Variants of a minibinder against a DUF2283 protein

The target is a bacterial DUF2283 domain-containing protein.

Target sequence: MGKVVVYYNKDSDTLDIWFGNHEDEVICEEAGEKIIFKKDKEGKVIGIEKLYVSKTLCISKSISVEVVVA

Starting binder sequence: SAHVFIFLVDDDLVVVPIDPNHNVEVFLVQGGEAEELARVNVPPREYAEDVLKALEKPYGKYGSKFLKLKKVVEEKLRKLEN

This is the structural model for those sequences.
């Protein structure tokens, strides 16, 4: 896995976390509330999008993202 | 605080979002398919236990693989109780 890219879009109030090339995205699948999995054409998950982030930031002042090799 | 943990387990992803109100979700992504394994509201000192309980179904019978996952999950989530 190369670099992990974190992007916040203020207009849509979404936080995107990419661990694959975002240009390869062709599929989005909602999982639970406020989480979307981004997939490439082979169905591999290459990113995660968290919705409605500003409410979280108002309460906690920050969101940490950790990618951990197990 | 709010966190998103992504544990890379071979070709799988274990995604654990935690919100400021201590809602914890556990998603398993295998073969491109996401499954919600758990959704709980527990205090920080219980995060690791509940996440690992959810992971016993997909990984609990794999011995050393589950022990490695357990070590990492405990390391990352138990820090939040401090």
């Amino acid at each position: 896995m190369g670099k992990v890219v974190v992007y916040y879009n203020k207009d849509s109030d979404t936080l995107d976390i990419w661990f694959g090339n975002h240009e390869d995205e062709v599929i989005c699948e909602e999982a639970g509330e406020k989480i979307i999995f981004k997939k490439d054409k082979e169905g591999k998950v290459i990113g995660i999008e968290k919705l409605y982030v500003s409410k979280t930031l108002c309460i906690s002042k920050s969101i940490s993202v950790e990618v951990v090799v197990a | 605080s709010a966190h998103v943990f992504i544990f890379l387990v071979d070709d799988d992803l274990v995604v654990v979002p935690i919100d400021p109100n201590h809602n914890v979700e556990v998603f398993l992504v295998q073969g491109g398919e996401a499954e919600e394994l758990a959704r709980v509201n527990v205090p920080p000192r219980e995060y690791a236990e509940d996440v690992l309980k959810a992971l016993e179904k997909p990984y609990g019978k794999y011995g050393s693989k589950f022990l490695k996952l357990k070590k990492v999950v405990e390391e990352k989530l138990r820090k939040l109780e401090n």

All structures and binding outcomes here are computed predictions, not measurements.

1. What does S1R+I6M do to the starting binder, our first parent? Binder S1 grazes target S62, and binder I6 forms backbone hydrogen bonds with target E66 and V68. Prediction: The pair is computed to be strongly unfavorable. No reliable complex emerges; a flexible methionine may support strand pairing less well than isoleucine, though either change could be responsible.

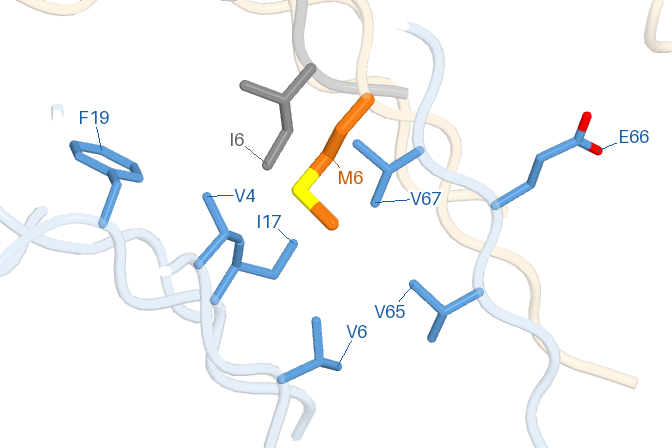
I6M near target I17, E66 and V67, with the old side chain gray, the new one orange and target residues blue. Dashes in these pictures mark polar contacts in a single prediction; some don't hold up in repeat predictions, and the text doesn't count them.

2. How does A2E+L8W fare? Binder A2 pairs with the backbone of target S64, while binder L8 pairs with target V68 and A70 and rests against target M1 and V69. Prediction: Predicted binding is reduced. The binding mode is uncertain, so crowding by tryptophan is only a possibility.

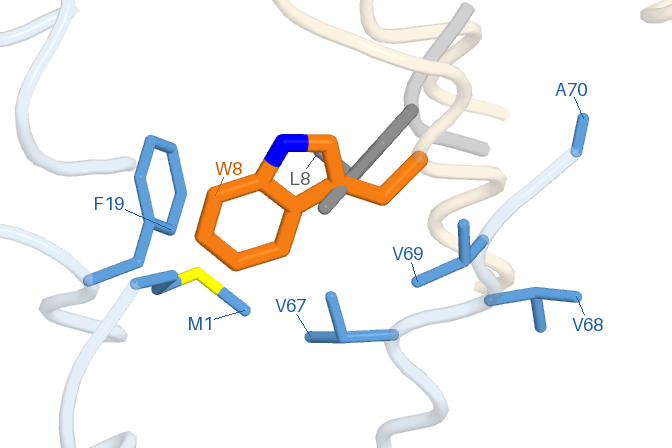
L8W laid onto the parent's pose, near target M1, V67 and V69.

3. What follows from P17F+E33Y, at two binder positions with no lasting target contact? Prediction: The calculation strongly favors this mutant, which becomes the parent. Binder F17 settles against target I17, I35, I48 and K50, whereas binder Y33 only brushes target V45. Phenylalanine plausibly covers a hydrophobic patch, and removing proline may steady the second strand, but neither change is tested alone.

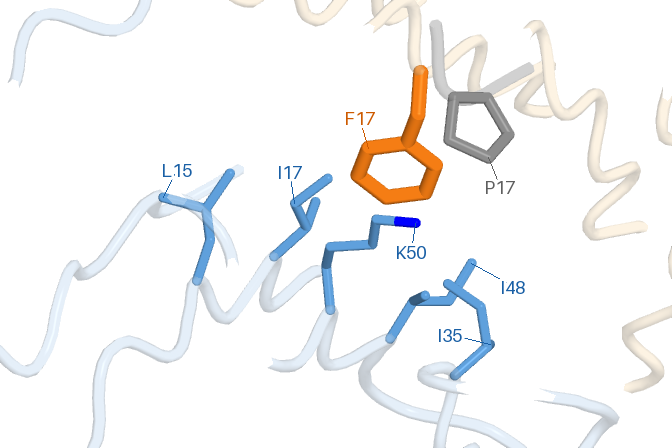
P17F among target I17, I35, I48 and K50.

4. What about L8R+E25A+A34T? In the new parent, L8 lies against target V67 and V69, E25 forms a salt bridge with target K50, and A34 meets target F37 and V45. Prediction: The mutant is disfavored. Binder T34 keeps its contacts and R8 its backbone bonds, but the packing against the target valines and the salt bridge are gone. Either loss could explain the result.

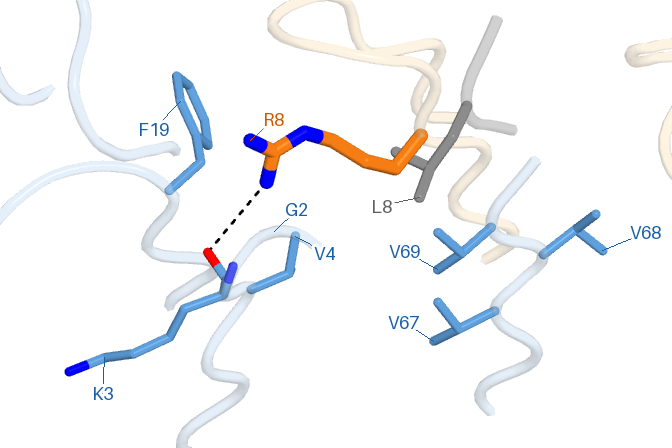
L8R beside target V4, V67 and V69.

5. How does the target respond to F7M+A34L? Binder F7 leans on target V68, and binder A34 on target F37 and V45. Prediction: Predicted binding is greatly reduced. The binder cannot be placed with confidence. Leucine may be too large for the alanine's space, or the aromatic ring may be missed.

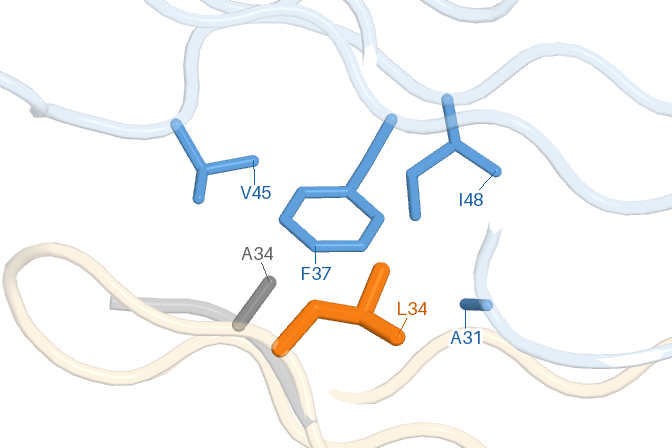
A34L near target F37, V45 and I48.

6. Where does F5I+L13R+L69A lead? Binder F5 contacts target E66, binder L13 contacts target M1 and F19, and binder L69 skims target A70. Prediction: These changes are computed to be unfavorable. Binder I5 makes only glancing contact, A69 makes none that lasts, and R13 keeps target F19 but loses target M1. Thinner packing and a charge beside a nonpolar surface may both contribute.

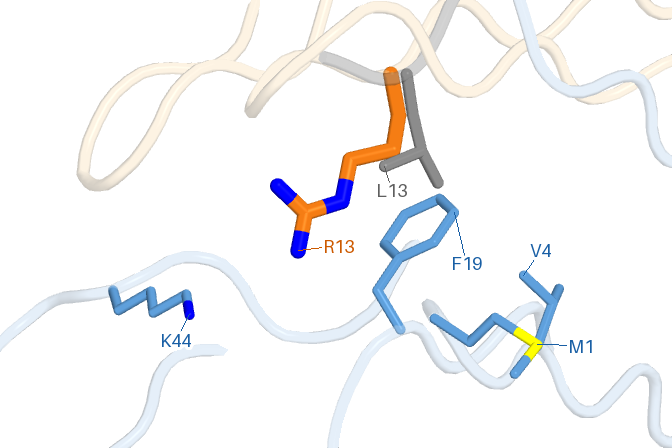
L13R near target M1, V4 and F19.

7. What would you expect of F5L+E36R+R39A? Binder F5 rests on target E66, binder E36 has no stable partner, and binder R39 grazes target G32 and E33. Prediction: The calculation disfavors them. Binder R36 gains a hydrogen bond to the backbone of target E33, but binder A39 is out of contact and L5 scarcely reaches target E66. As with isoleucine, an aliphatic side chain may be a poor substitute for the ring.

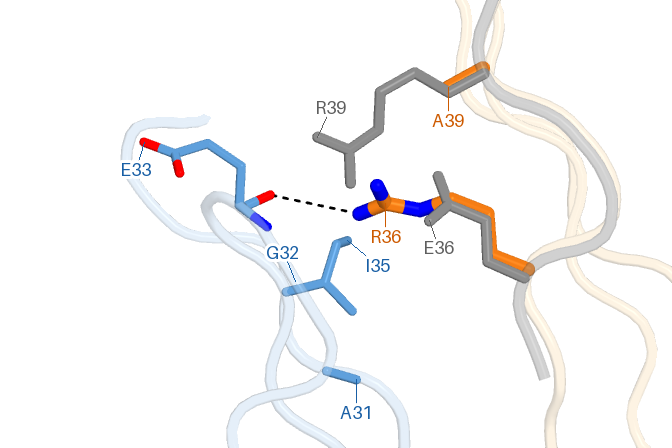
E36R+R39A beside target G32, E33 and I35.

8. What happens with F7W+F17N? Binder F7 touches target V68, and binder F17 covers target I17, I35, I48 and K50. Prediction: This pair is strongly disfavored. No dependable arrangement is found. Small, polar asparagine probably suits the isoleucine patch poorly, and tryptophan may add a cost of its own.

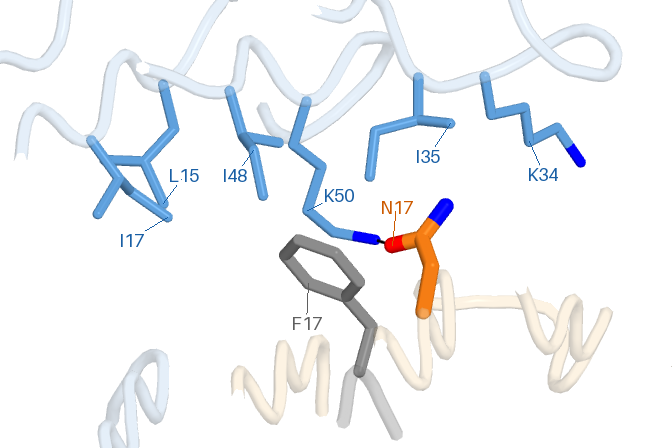
F17N among target I17, I35, I48 and K50.

9. And F7L+E25V, which alters the binder residues facing target V68 and K50? Prediction: Predicted binding is sharply reduced. Binder L7 still meets target V68, but valine cannot form the salt bridge. Mutant 4 loses that bridge at a smaller cost, so the missing ring, or lost packing against target I48, L57 and V67, may matter too.

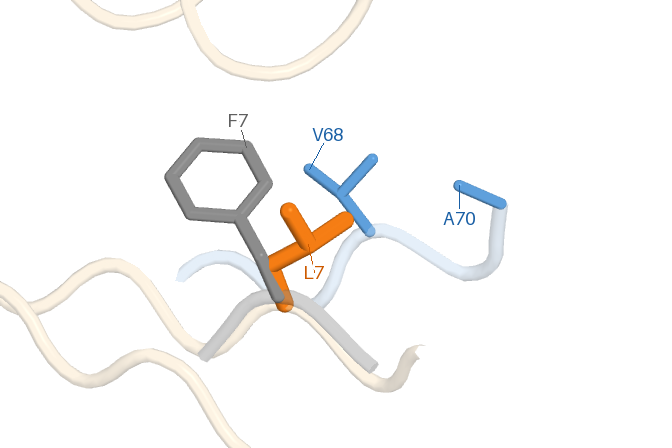
F7L beside target V68 and A70.

10. How does I6S+F17H compare with the parent? Binder I6 sits against target I17 and V67, and binder F17 shares target I17 while reaching target I35, I48 and K50. Prediction: It is computed to be highly unfavorable. There is no trustworthy complex to inspect, but both changes put polar groups where hydrophobic packing is probably needed.

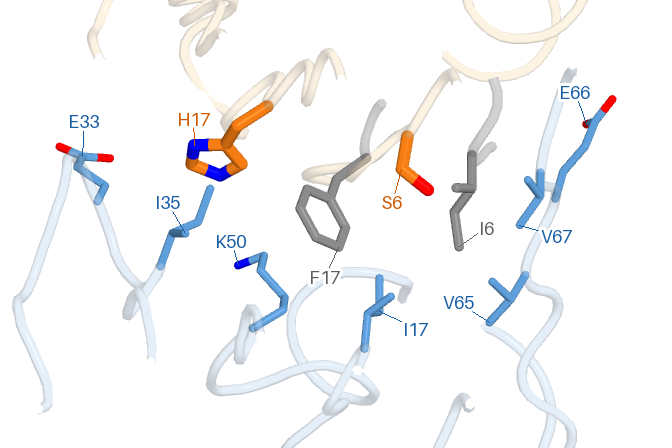
I6S+F17H near target I17, I35, K50 and V67.

11. What comes of L8Y+V9K+L13R? Binder L8 contacts target V67 and V69, binder V9 target A70, and binder L13 target M1 and F19. Prediction: The calculation strongly disfavors the mutant. Binder Y8 reaches target M1 and V4 and hydrogen-bonds to the backbone of target G2, yet binder K9 hardly meets target A70 and binder R13 loses target M1. Positive charges on this largely nonpolar surface may outweigh the new contacts.

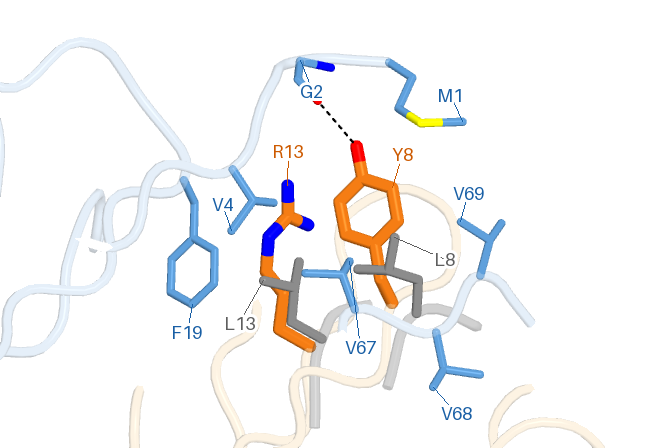
L8Y+L13R near target M1, G2, V4 and F19.

12. What is the effect of V15R+E25W+R39N? Binder V15 touches target I48, binder E25 pairs with target K50, and binder R39 skims target G32 and E33. Prediction: Predicted binding is much reduced. The binder's placement is unresolved. Burying arginine among hydrophobic residues and giving up the salt bridge are both plausible causes.

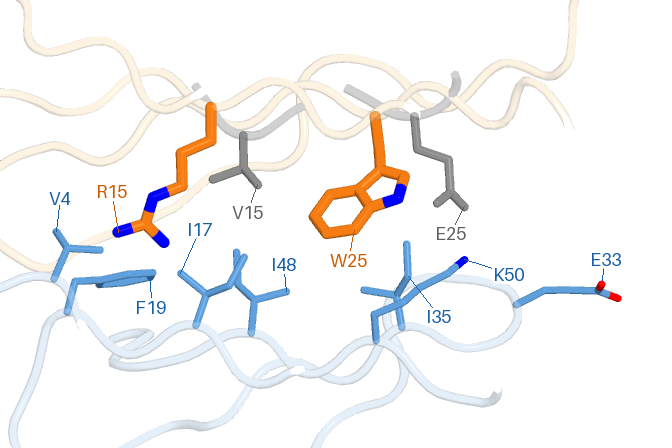
V15R+E25W near target I17, F19, I48 and K50.

13. How about L8F+D11E+E25S? Binder L8 lies on target V67 and V69, binder D11 grazes target M1, and binder E25 bridges to target K50. Prediction: The combination is computed to be very unfavorable. No convincing complex forms. Serine cannot supply the salt bridge, and a ring may fit position 8 less well than leucine.

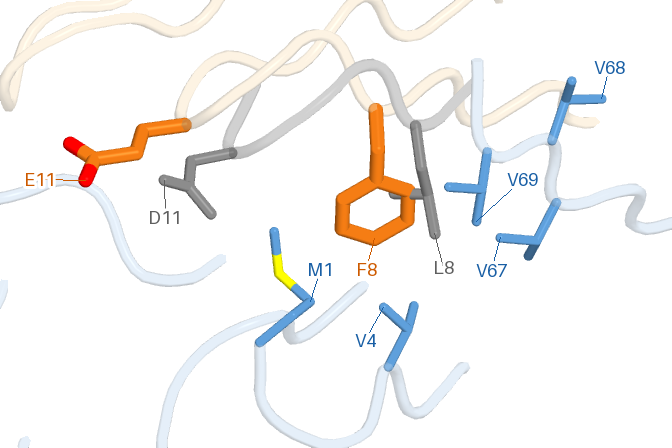
L8F+D11E beside target M1, V67 and V69.

14. What does F5Y+V72T do? Binder F5 contacts target E66, and binder V72, in the second helix, contacts target V68 and A70. Prediction: Predicted binding is essentially unchanged, and the parent stays. Both new residues keep those contacts, probably because tyrosine retains the ring and threonine has nearly the shape of valine.

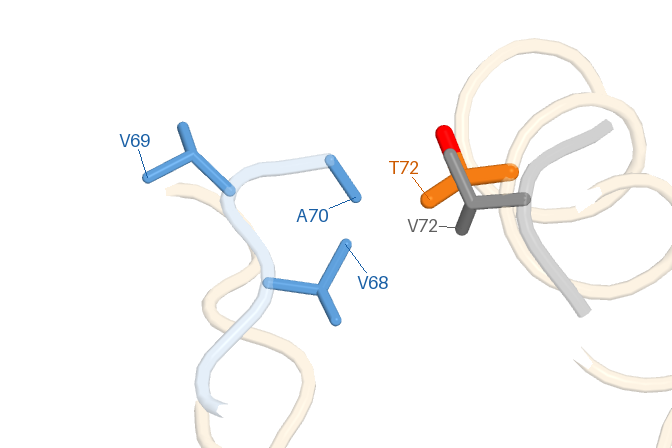
V72T beside target V68, V69 and A70.

15. Where does L13A+Y33E+E35R land? Binder L13 rests on target M1 and F19, while binder Y33 and E35 just brush target V45 and F37, respectively. Prediction: Predicted binding is improved, and this mutant becomes the parent. Binder A13 keeps target F19, and E33 and R35 remain marginal. Binder L8 now reaches target V4, and binder D11 hydrogen-bonds to the backbone of target M1. Alanine may let the target's N-terminus settle closer, though its role is not isolated. The return to E33 also suggests that F17 drives the gain in mutant 3.

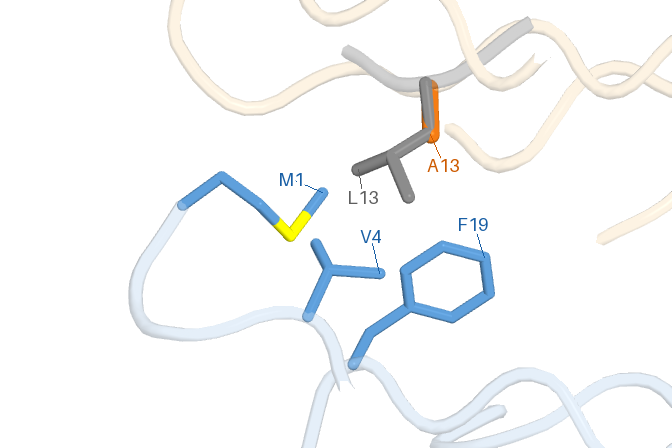
L13A near target M1, V4 and F19.

16. What should we expect from V4Y+D12L+D19Y? Binder V4 contacts target I63 and V65, binder D12 grazes target M1, and binder D19 leans on target L57. Prediction: The calculation disfavors this set. Both tyrosines reach target K50, binder Y19 with a hydrogen bond, while binder L12 stays peripheral. However, binder positions 17 and 19 lose target L57, binder I6 loses target V4, and binder D11 loses its hydrogen bond. The larger rings may unsettle the existing fit.

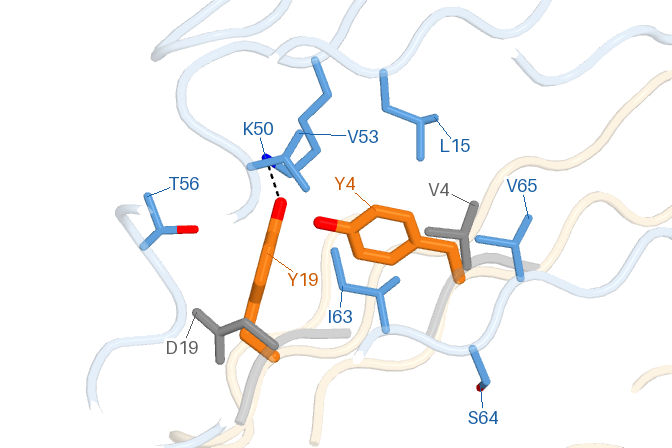
V4Y+D19Y near target L15, K50, I63 and V65.

17. How does D12G+F27W fare? Binder D12 lightly touches target M1, and binder F27 lies across target I35 and F37. Prediction: The pair is computed to be unfavorable. Both positions keep their partners, so local contacts offer little explanation. Binder V9 loses target A70 and binder D11 its bond to target M1, perhaps because glycine loosens the neighboring turn.

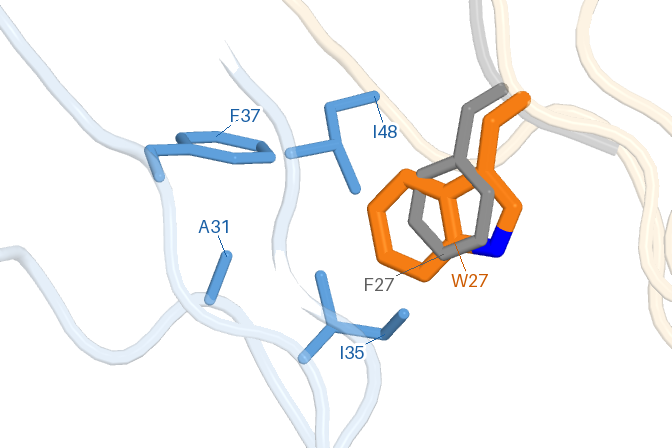
F27W near target I35, F37 and I48.

18. What results from V15A+D19G+R39K? In this parent, V15 skims target I17, F19 and I48, D19 rests on target L57, and R39 grazes target E33. Prediction: Predicted binding is reduced. Binder A15 meets target F37, but binder G19 only brushes target T56 and L57, and binder K39 sits close to target K34. Lost packing and repulsion between the lysines may each contribute.

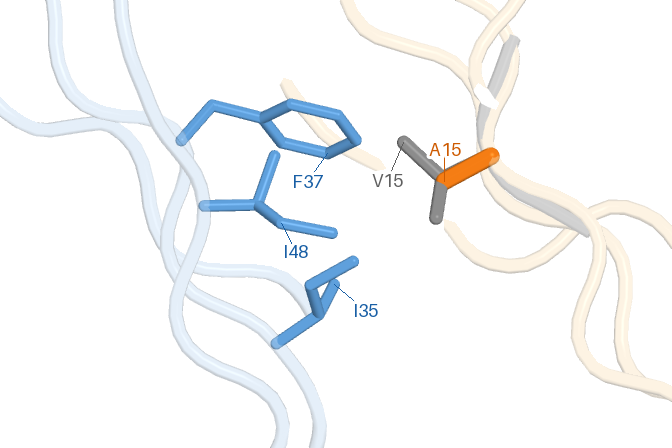
V15A near target I35, F37 and I48, with the parent laid onto the mutant's pose.

The best design overall is mutant 15, which differs from the start by L13A+P17F+E35R. Its predicted binding is greatly improved over the start, and its interface is modelled with confidence.

Final sequence: SAHVFIFLVDDDAVVVFIDPNHNVEVFLVQGGEARELARVNVPPREYAEDVLKALEKPYGKYGSKFLKLKKVVEEKLRKLEN

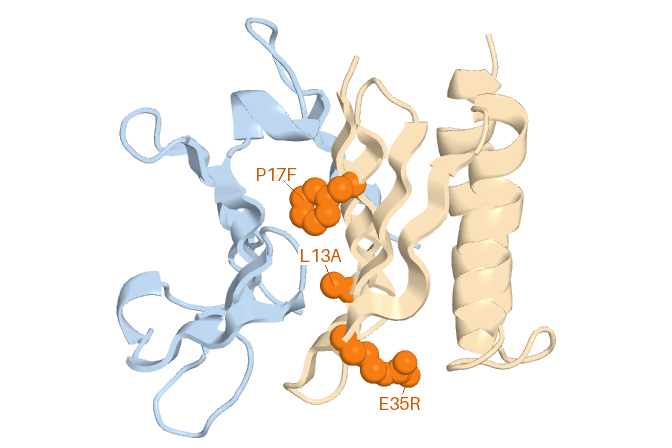
The whole final complex, with the target pale blue, the binder pale orange and side chains that differ from the start as orange spheres.

What, then, does this target want? The predictions favor a binder strand whose positions 2, 4, 6 and 8 pair with the target backbone from S64 to A70, with aliphatic side chains at 4, 6 and 8. They also favor phenylalanine at binder position 17, over target I17 and I35, and glutamate at binder position 25, opposite target K50. Supporting roles in the binder go to phenylalanine or tyrosine at 5, phenylalanine at 7 and 27, alanine at 13 and 34, and valine or threonine at 72.

The calculation disfavors mutants that put polar or charged groups at binder positions 6, 15 or 17, rings or arginine at 8, or arginine at 13, as well as those that remove the salt bridge at 25. Because every mutant combines changes, these preferences for single positions remain inferences.